Reshaping a nanobody against an archaeal winged helix protein

A glycine lay in one helix of the binding site, where the lack of a side chain let a binder come close to the backbone. The target was an ArnR1-like winged helix-turn-helix domain-containing protein from Archaea, and the binder was a nanobody. All structures and binding effects here were computed rather than measured, and may be mistaken.

Target sequence: MKESEYRSKMRIIFDILDTIDEEGEAKITTILYRANLSYDRLKRYLNELMGAGLVKEETDRKGRKLFYLTGNGRKMLNELRKVISLADAFGLRV

Starting nanobody: QVQLQESGGGLVQAGGSLRLSCAASGNTSNIYAMGWYRQAPGKEREFVASINKDGYTVYADSVKGRFTISRDNAKNTVYLQMNSLKPEDTAVYYCAVFTEIGGFLLLGLAYWGQGTQVTVSS

Folding the sequences together gives this model.
Amino acid sequence: MKESEYRSKMRIIFDILDTIDEEGEAKITTILYRANLSYDRLKRYLNELMGAGLVKEETDRKGRKLFYLTGNGRKMLNELRKVISLADAFGLRV
Amino acid sequence: QVQLQESGGGLVQAGGSLRLSCAASGNTSNIYAMGWYRQAPGKEREFVASINKDGYTVYADSVKGRFTISRDNAKNTVYLQMNSLKPEDTAVYYCAVFTEIGGFLLLGLAYWGQGTQVTVSS
């Protein structure tokens, strides 16, 4: 019943990593908007992604945090893209 | 199942140092990364530092240059050397372990320790 209202954790992680990759250096507001997440949920995911070594943060001259993919983050994004593309080809929801 | 045992917390004056340890036991063969998070009273848990199986490290900006994460692969133990401590570093510090299967990182299968208190007085 609620399955159609939720993205899987895998899809959410993909959306976050894909957004950061497209931006090169991503503001939290851009990720929030593009990944369609609440601020608290996005912060939780970003903390988890940094702990796993997929994302890193830096502070710009104005004190704003910017997020980047690590090399492992790009590898994970590429693997997720393959899995999602395969699932789509077979009509499987992810 | 992975079980985590943290140690090394305590009370220290500002400018001081502490070294945290976290030993992983149980089914440790799929550990991809180990790291530290912290939670101050009334705040959400935040990332501090991590190190992956290849030795690649990530740090929160607030601790860069002051904290160093390292690990002993033979003991499945991660360490956090905390130097130049500030009152803002006061928190419960949690060890976390991330696992993988077949090269895929299983973010939903993170394991957490019980936490160790670090208190930095002015």

Numbering ran sequentially along each chain, with no antibody scheme. The glycine, target G51, was covered by the binder's framework residues Y37 and F47, along with S50 from the CDR2 loop and F98 from CDR3. Each trial made replacements in the running best, initially the starting nanobody.

Trial 1 combined S50R in CDR2 with L105T and L107R in CDR3, and was predicted to bind far more loosely. No reliable pose emerged. S50 had hydrogen-bonded to the backbone of target M50 and G51, where arginine may have lacked room. The leucines had also supplied nonpolar contact with target I13, L54 and M76.

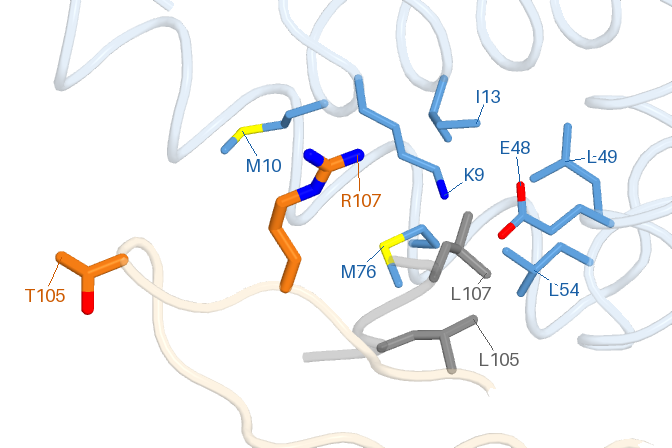
L107R and L105T are overlaid on the earlier pose near target I13, L54 and M76, with old side chains gray, new ones orange and target residues blue. Each close-up shows one of several predicted models, with close polar atoms joined by dashes; the description keeps to bonds found in a majority of the models.

In trial 2, the CDR3 replacements F98D, F104Y, L107F and G108A rendered the modelled binder far less sticky. F98 had rested against target E48, G51 and A52, and F104 against target V83. An aspartate near that glutamate was a plausible liability, but the new pose was uncertain and no replacement was isolated.

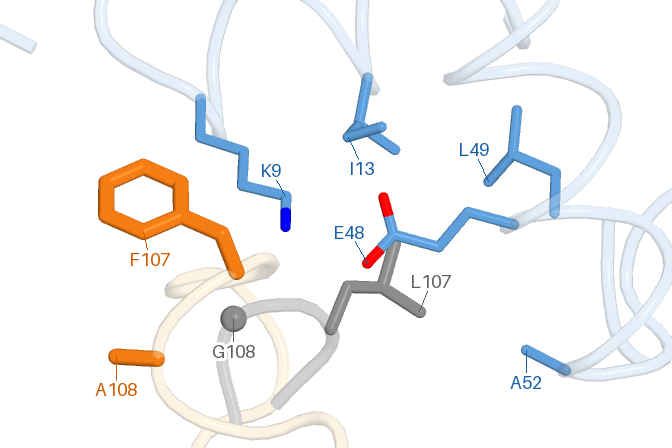
L107F and G108A are overlaid on the earlier pose near target K9, I13 and E48.

Trial 3 looked at V58Y in CDR2 with L105F and L107I, and the predicted call was greatly reduced binding. V58 had lain against target G53 and K56. Rings at binder positions 58 and 105 may have crowded the interface, though no dependable structure showed this.

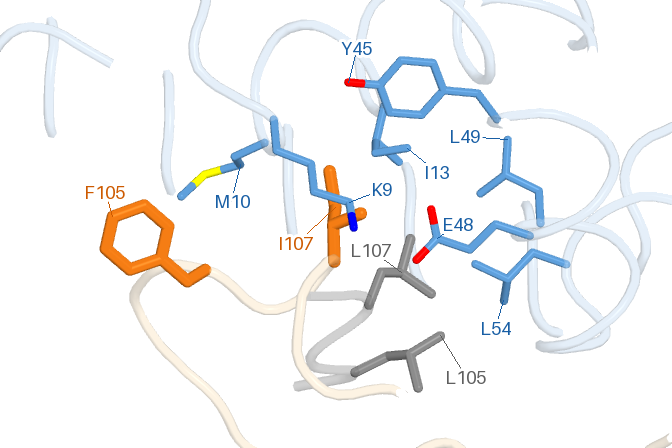
L107I and L105F are overlaid on the earlier pose near target I13, E48 and L54.

The computed annotation for trial 4, Y32R in CDR1, was strongly affinity-reducing. The tyrosine had hydrogen-bonded to target N72. Arginine can also donate hydrogen bonds, yet this flexible, charged replacement alone left the binder without a convincing placement.

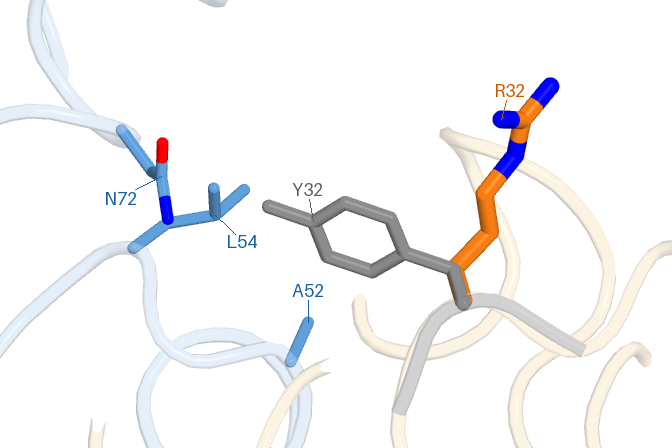
Y32R is overlaid on the earlier pose near target A52, L54 and N72.

Trial 5, Y32V, was flagged in prediction as far looser than the running best, again with an unsettled pose. Valine is uncharged, so charge could not explain both results. The shared loss was tyrosine's ring and hydroxyl beside target N72.

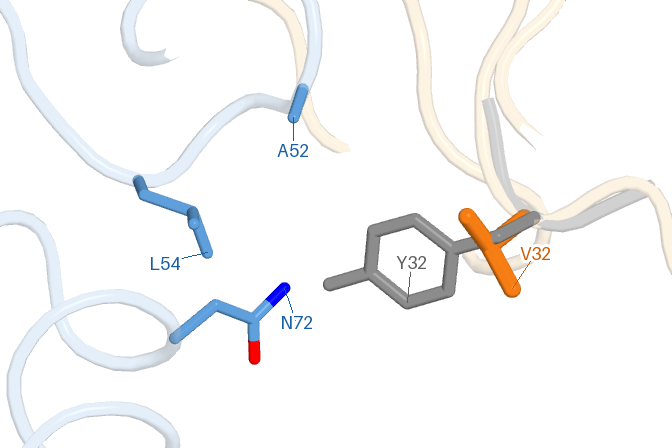
Y32V is shown with target A52, L54 and N72.

In trial 6, V58Y, L105F and L107N made the modelled binder much less sticky, with no trustworthy pose. L107 had leaned on target I13 and E48, and polar asparagine may have covered them poorly. However, isoleucine had also fared badly with the same companions in trial 3, which cast suspicion on the shared pair.

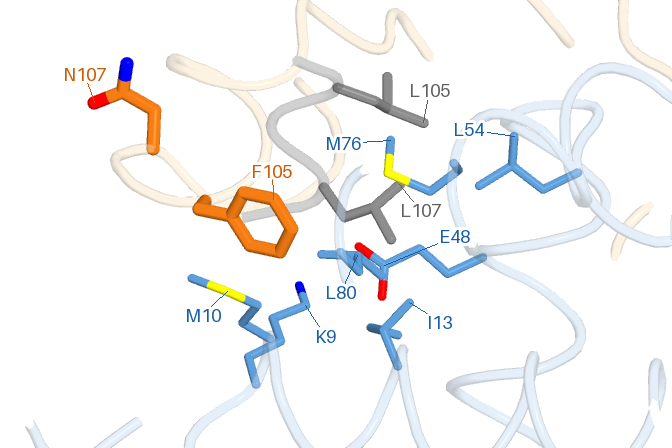
L105F and L107N are overlaid on the earlier pose near target I13, L54 and M76.

Trial 7 examined S50Y and Y56T in CDR2 with L105W, and the prediction was much weaker binding. Y56 had touched target T70. That ring was removed while bulky ones arrived near target G51 and M76. Either lost contact or crowding could have mattered, and the uncertain pose could not distinguish them.

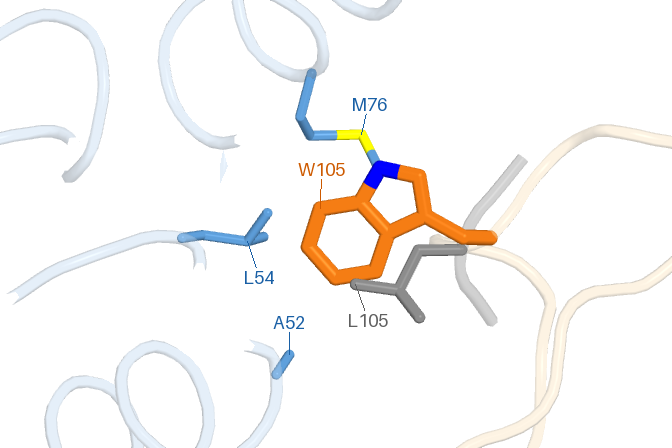
L105W is overlaid on the earlier pose near target A52, L54 and M76.

For trial 8, Y32F, V58N and L105V, the computed annotation was affinity-enhancing, and this became the running best. N58 kept contact with target K56 and added hydrogen bonds to the backbone of target M50 and V55, which valine's side chain could not make. F32 rested on target N72, suggesting that the ring mattered more than the hydroxyl. V105 retained target M76 but no longer packed against L54. Elsewhere, binder K64 gained a salt bridge to target E58, and F104 reached target E79 and L80. The backbone bonds were an attractive explanation, but the replacements shared the credit.

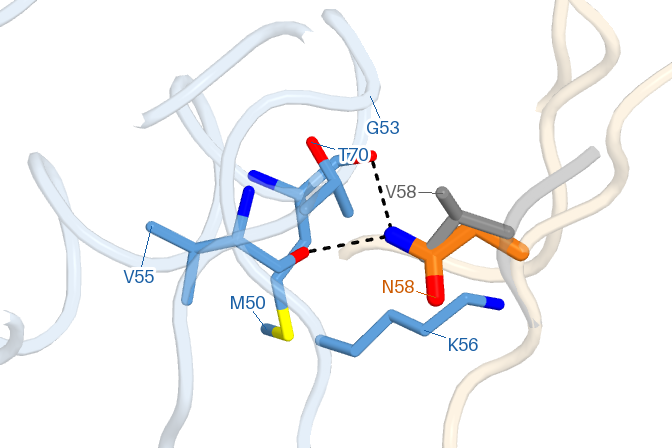
V58N is shown with target M50, V55 and K56.

Trial 9, S50G, L107F and G108L, was expected to bind far more loosely than the running best, and yielded no firm pose. S50G removed the hydroxyl that had bonded to the target's backbone. The other replacements added possibly unwelcome bulk near target E48, which G108 had only grazed.

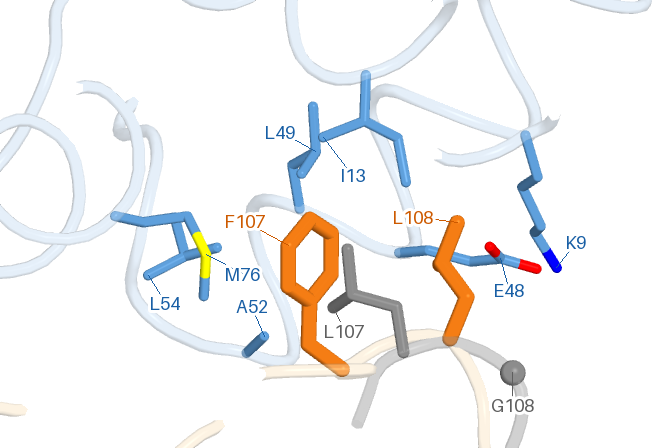
L107F and G108L are shown with target K9, I13 and E48.

In trial 10, N52G in CDR2 rendered the modelled binder stickier and was carried forward. N52 had merely brushed target N72, and glycine made no lasting contact. However, binder D54 now hydrogen-bonded to target N72 and Y56 settled against target T70, although the K64 salt bridge disappeared. Removing a side chain apparently let its neighbors fit better.

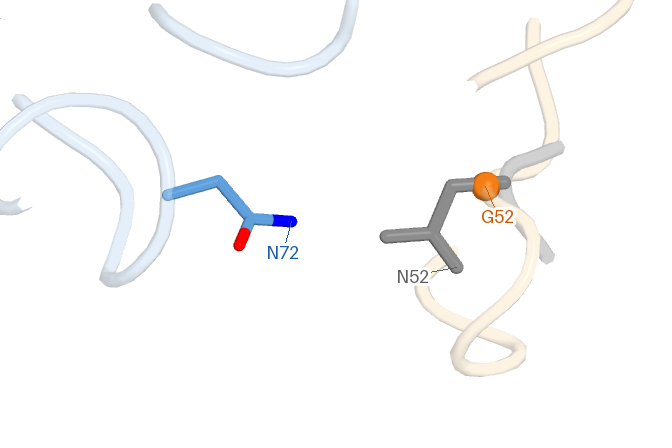
N52G is shown with target N72.

Trial 11 tested S50R, Y56E and the CDR3 replacement G103K, and the predicted call was sharply reduced binding. G103 had skimmed target M76 and E79. Any attraction between lysine and that glutamate seemingly failed to offset losing the serine at target G51 and the ring at target T70, though the pose was unreliable.

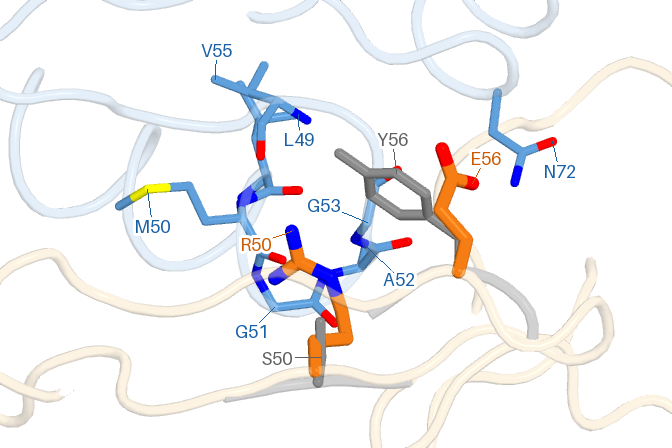
S50R and Y56E are overlaid on the earlier pose near target M50, G51 and G53.

The predicted annotation for trial 12, F98Y, was affinity-reducing. Tyrosine covered target G51 and A52 just as phenylalanine had, while binder L107 lost its packing against target E48. The added hydroxyl may have nudged CDR3, but the ring's own contacts did not explain the decline.

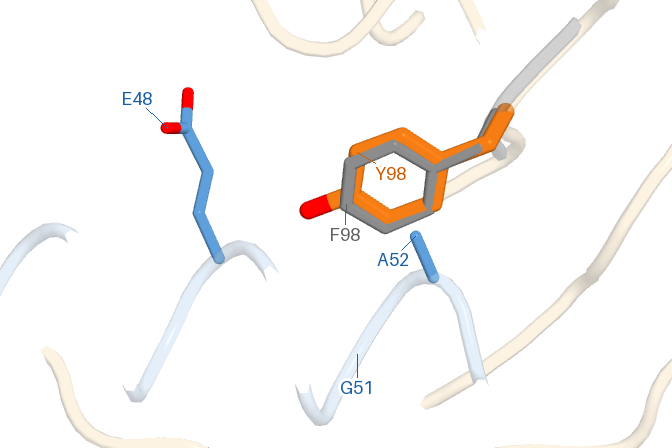
F98Y is shown with target E48, G51 and A52.

Trial 13, N58R, was computed to be far looser than the running best and could not be placed with confidence. Asparagine's short amide had bridged the backbone of target M50 and V55. Arginine was probably too long for that arrangement, and brought positive charge near target K56.

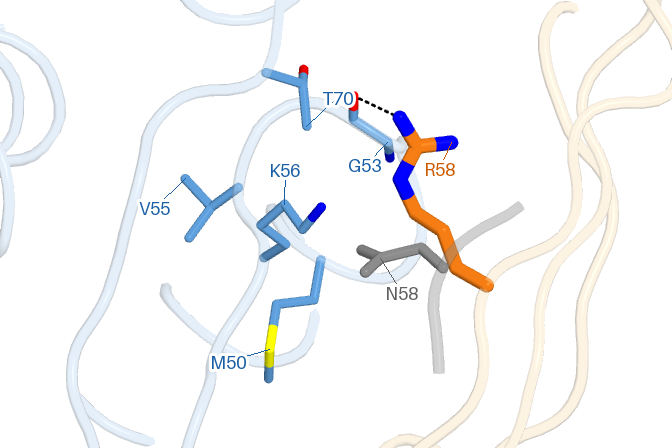
N58R is shown with target M50, V55 and K56.

In trial 14, S50G, Y56D, F98S and G103R left the modelled binder far less sticky. Together they stripped away a hydroxyl and a ring at target G51, plus the ring at target T70. The loss was plausibly cumulative, but no credible pose confirmed it.

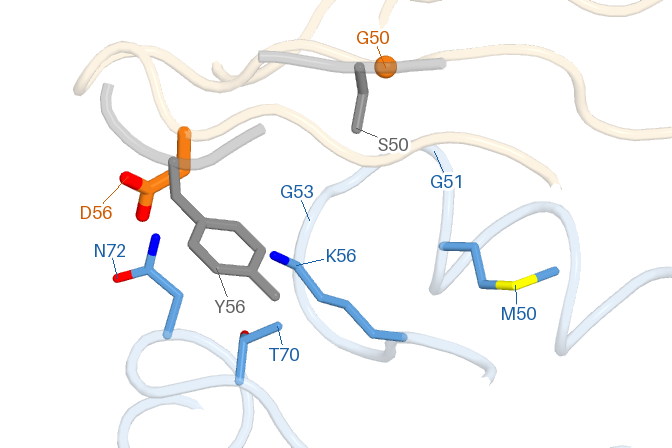
S50G and Y56D are shown with target M50, G51 and T70.

Trial 15 looked at G52V, F98Y, L109S and A110P. The predicted call was enhanced binding, and all were kept. V52 lightly touched target A52, G53 and N72, while Y98 stayed on target G51 and A52. In CDR3, positions 109 and 110 made no steady target contact before or after, and F104 lost a contact with target M76. These contacts hardly explained the gain, though proline may have stiffened the loop. Since F98Y alone had hurt, its companions presumably outweighed or altered its effect.

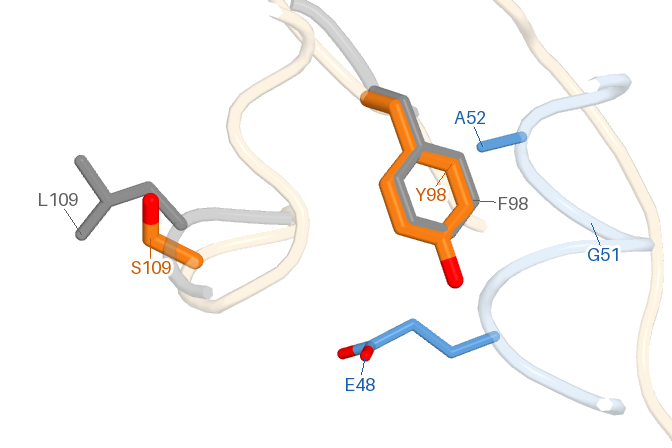
F98Y and L109S are shown with target E48, G51 and A52.

For trial 16, Y59F in CDR2 with F104H and L107F, the computed annotation was affinity-reducing. Position 59 still only grazed target E57. H104 kept target E79 but lost L80 and V83. F107 traded target E48 and L54 for K9 and M76. New hydrogen bonds, from its backbone to target K9 and from Y98 to the backbone of target E48, apparently did not repay the lost nonpolar packing.

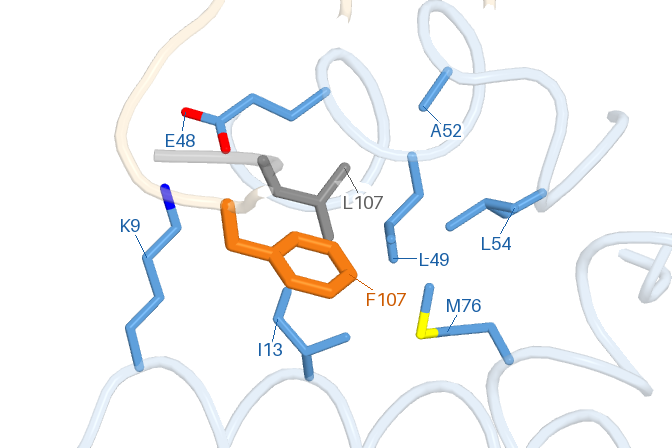
L107F is shown with target K9, I13 and M76.

Trial 17, V52N, Y56F and N58T, was predicted to be far looser than the running best. N52 made only glancing contact, and F56 kept target T70 while adding K56. T58 touched target M50 and K56 but lacked asparagine's backbone bonds. Binder F47 and D61 also lost hydrogen bonds, suggesting a wider shift that the returning K64 salt bridge could not offset.

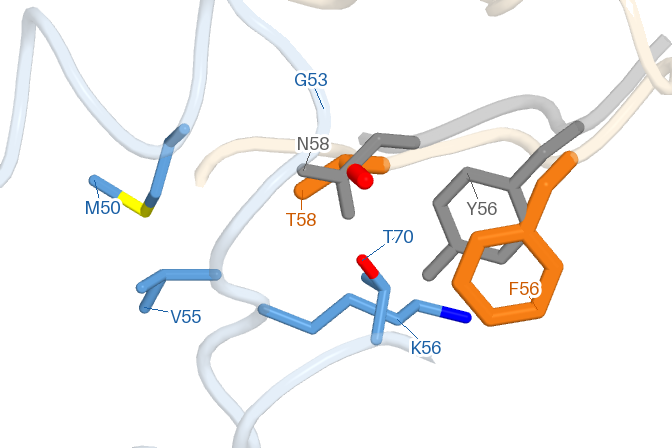
N58T and Y56F are shown with target M50, K56 and T70.

In trial 18, D54S, N58Q, Y59R and Y98T rendered the modelled binder much less sticky. Q58 preserved the backbone bonds, but S54 lost target N72, R59 found no steady partner, and T98 packed only against target A52. Binder Y37 also slipped off target G51, and F47 and D61 lost hydrogen bonds. Uncovering the glycine may have contributed.

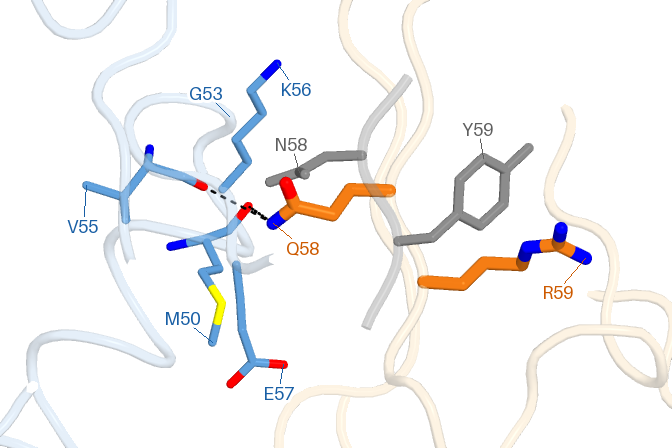
N58Q and Y59R are shown with target M50, V55 and E57.

The overall best came from trial 15 and was predicted to bind far better than the start. It carried Y32F, N52V, V58N, F98Y, L105V, L109S and A110P.

Final nanobody: QVQLQESGGGLVQAGGSLRLSCAASGNTSNIFAMGWYRQAPGKEREFVASIVKDGYTNYADSVKGRFTISRDNAKNTVYLQMNSLKPEDTAVYYCAVYTEIGGFVLLGSPYWGQGTQVTVSS

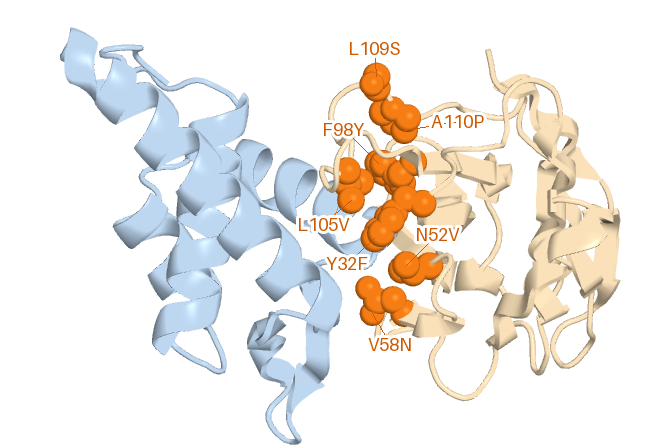
The final complex is shown with the target pale blue, the binder pale orange and side chains that differ from the start as orange spheres.

The predictions favored a binder that covered target G51 with rings at positions 37, 47 and 98, and met the nearby backbone with the compact polar side chains of S50 and N58. They also favored an aromatic residue at 32 and aspartate at 54 beside target N72, a ring at 56 against target T70, and nonpolar residues at 104, 105 and 107 against target I13, L54, M76, L80 and V83. Framework D61, never varied, held the target strand from E57 to T59. The predictions disfavored arginine at 32 or 58 and valine at 32. Less certainly, because the replacements came in groups, they disfavored changing S50, enlarging 105, or giving up the rings at 56 and 98.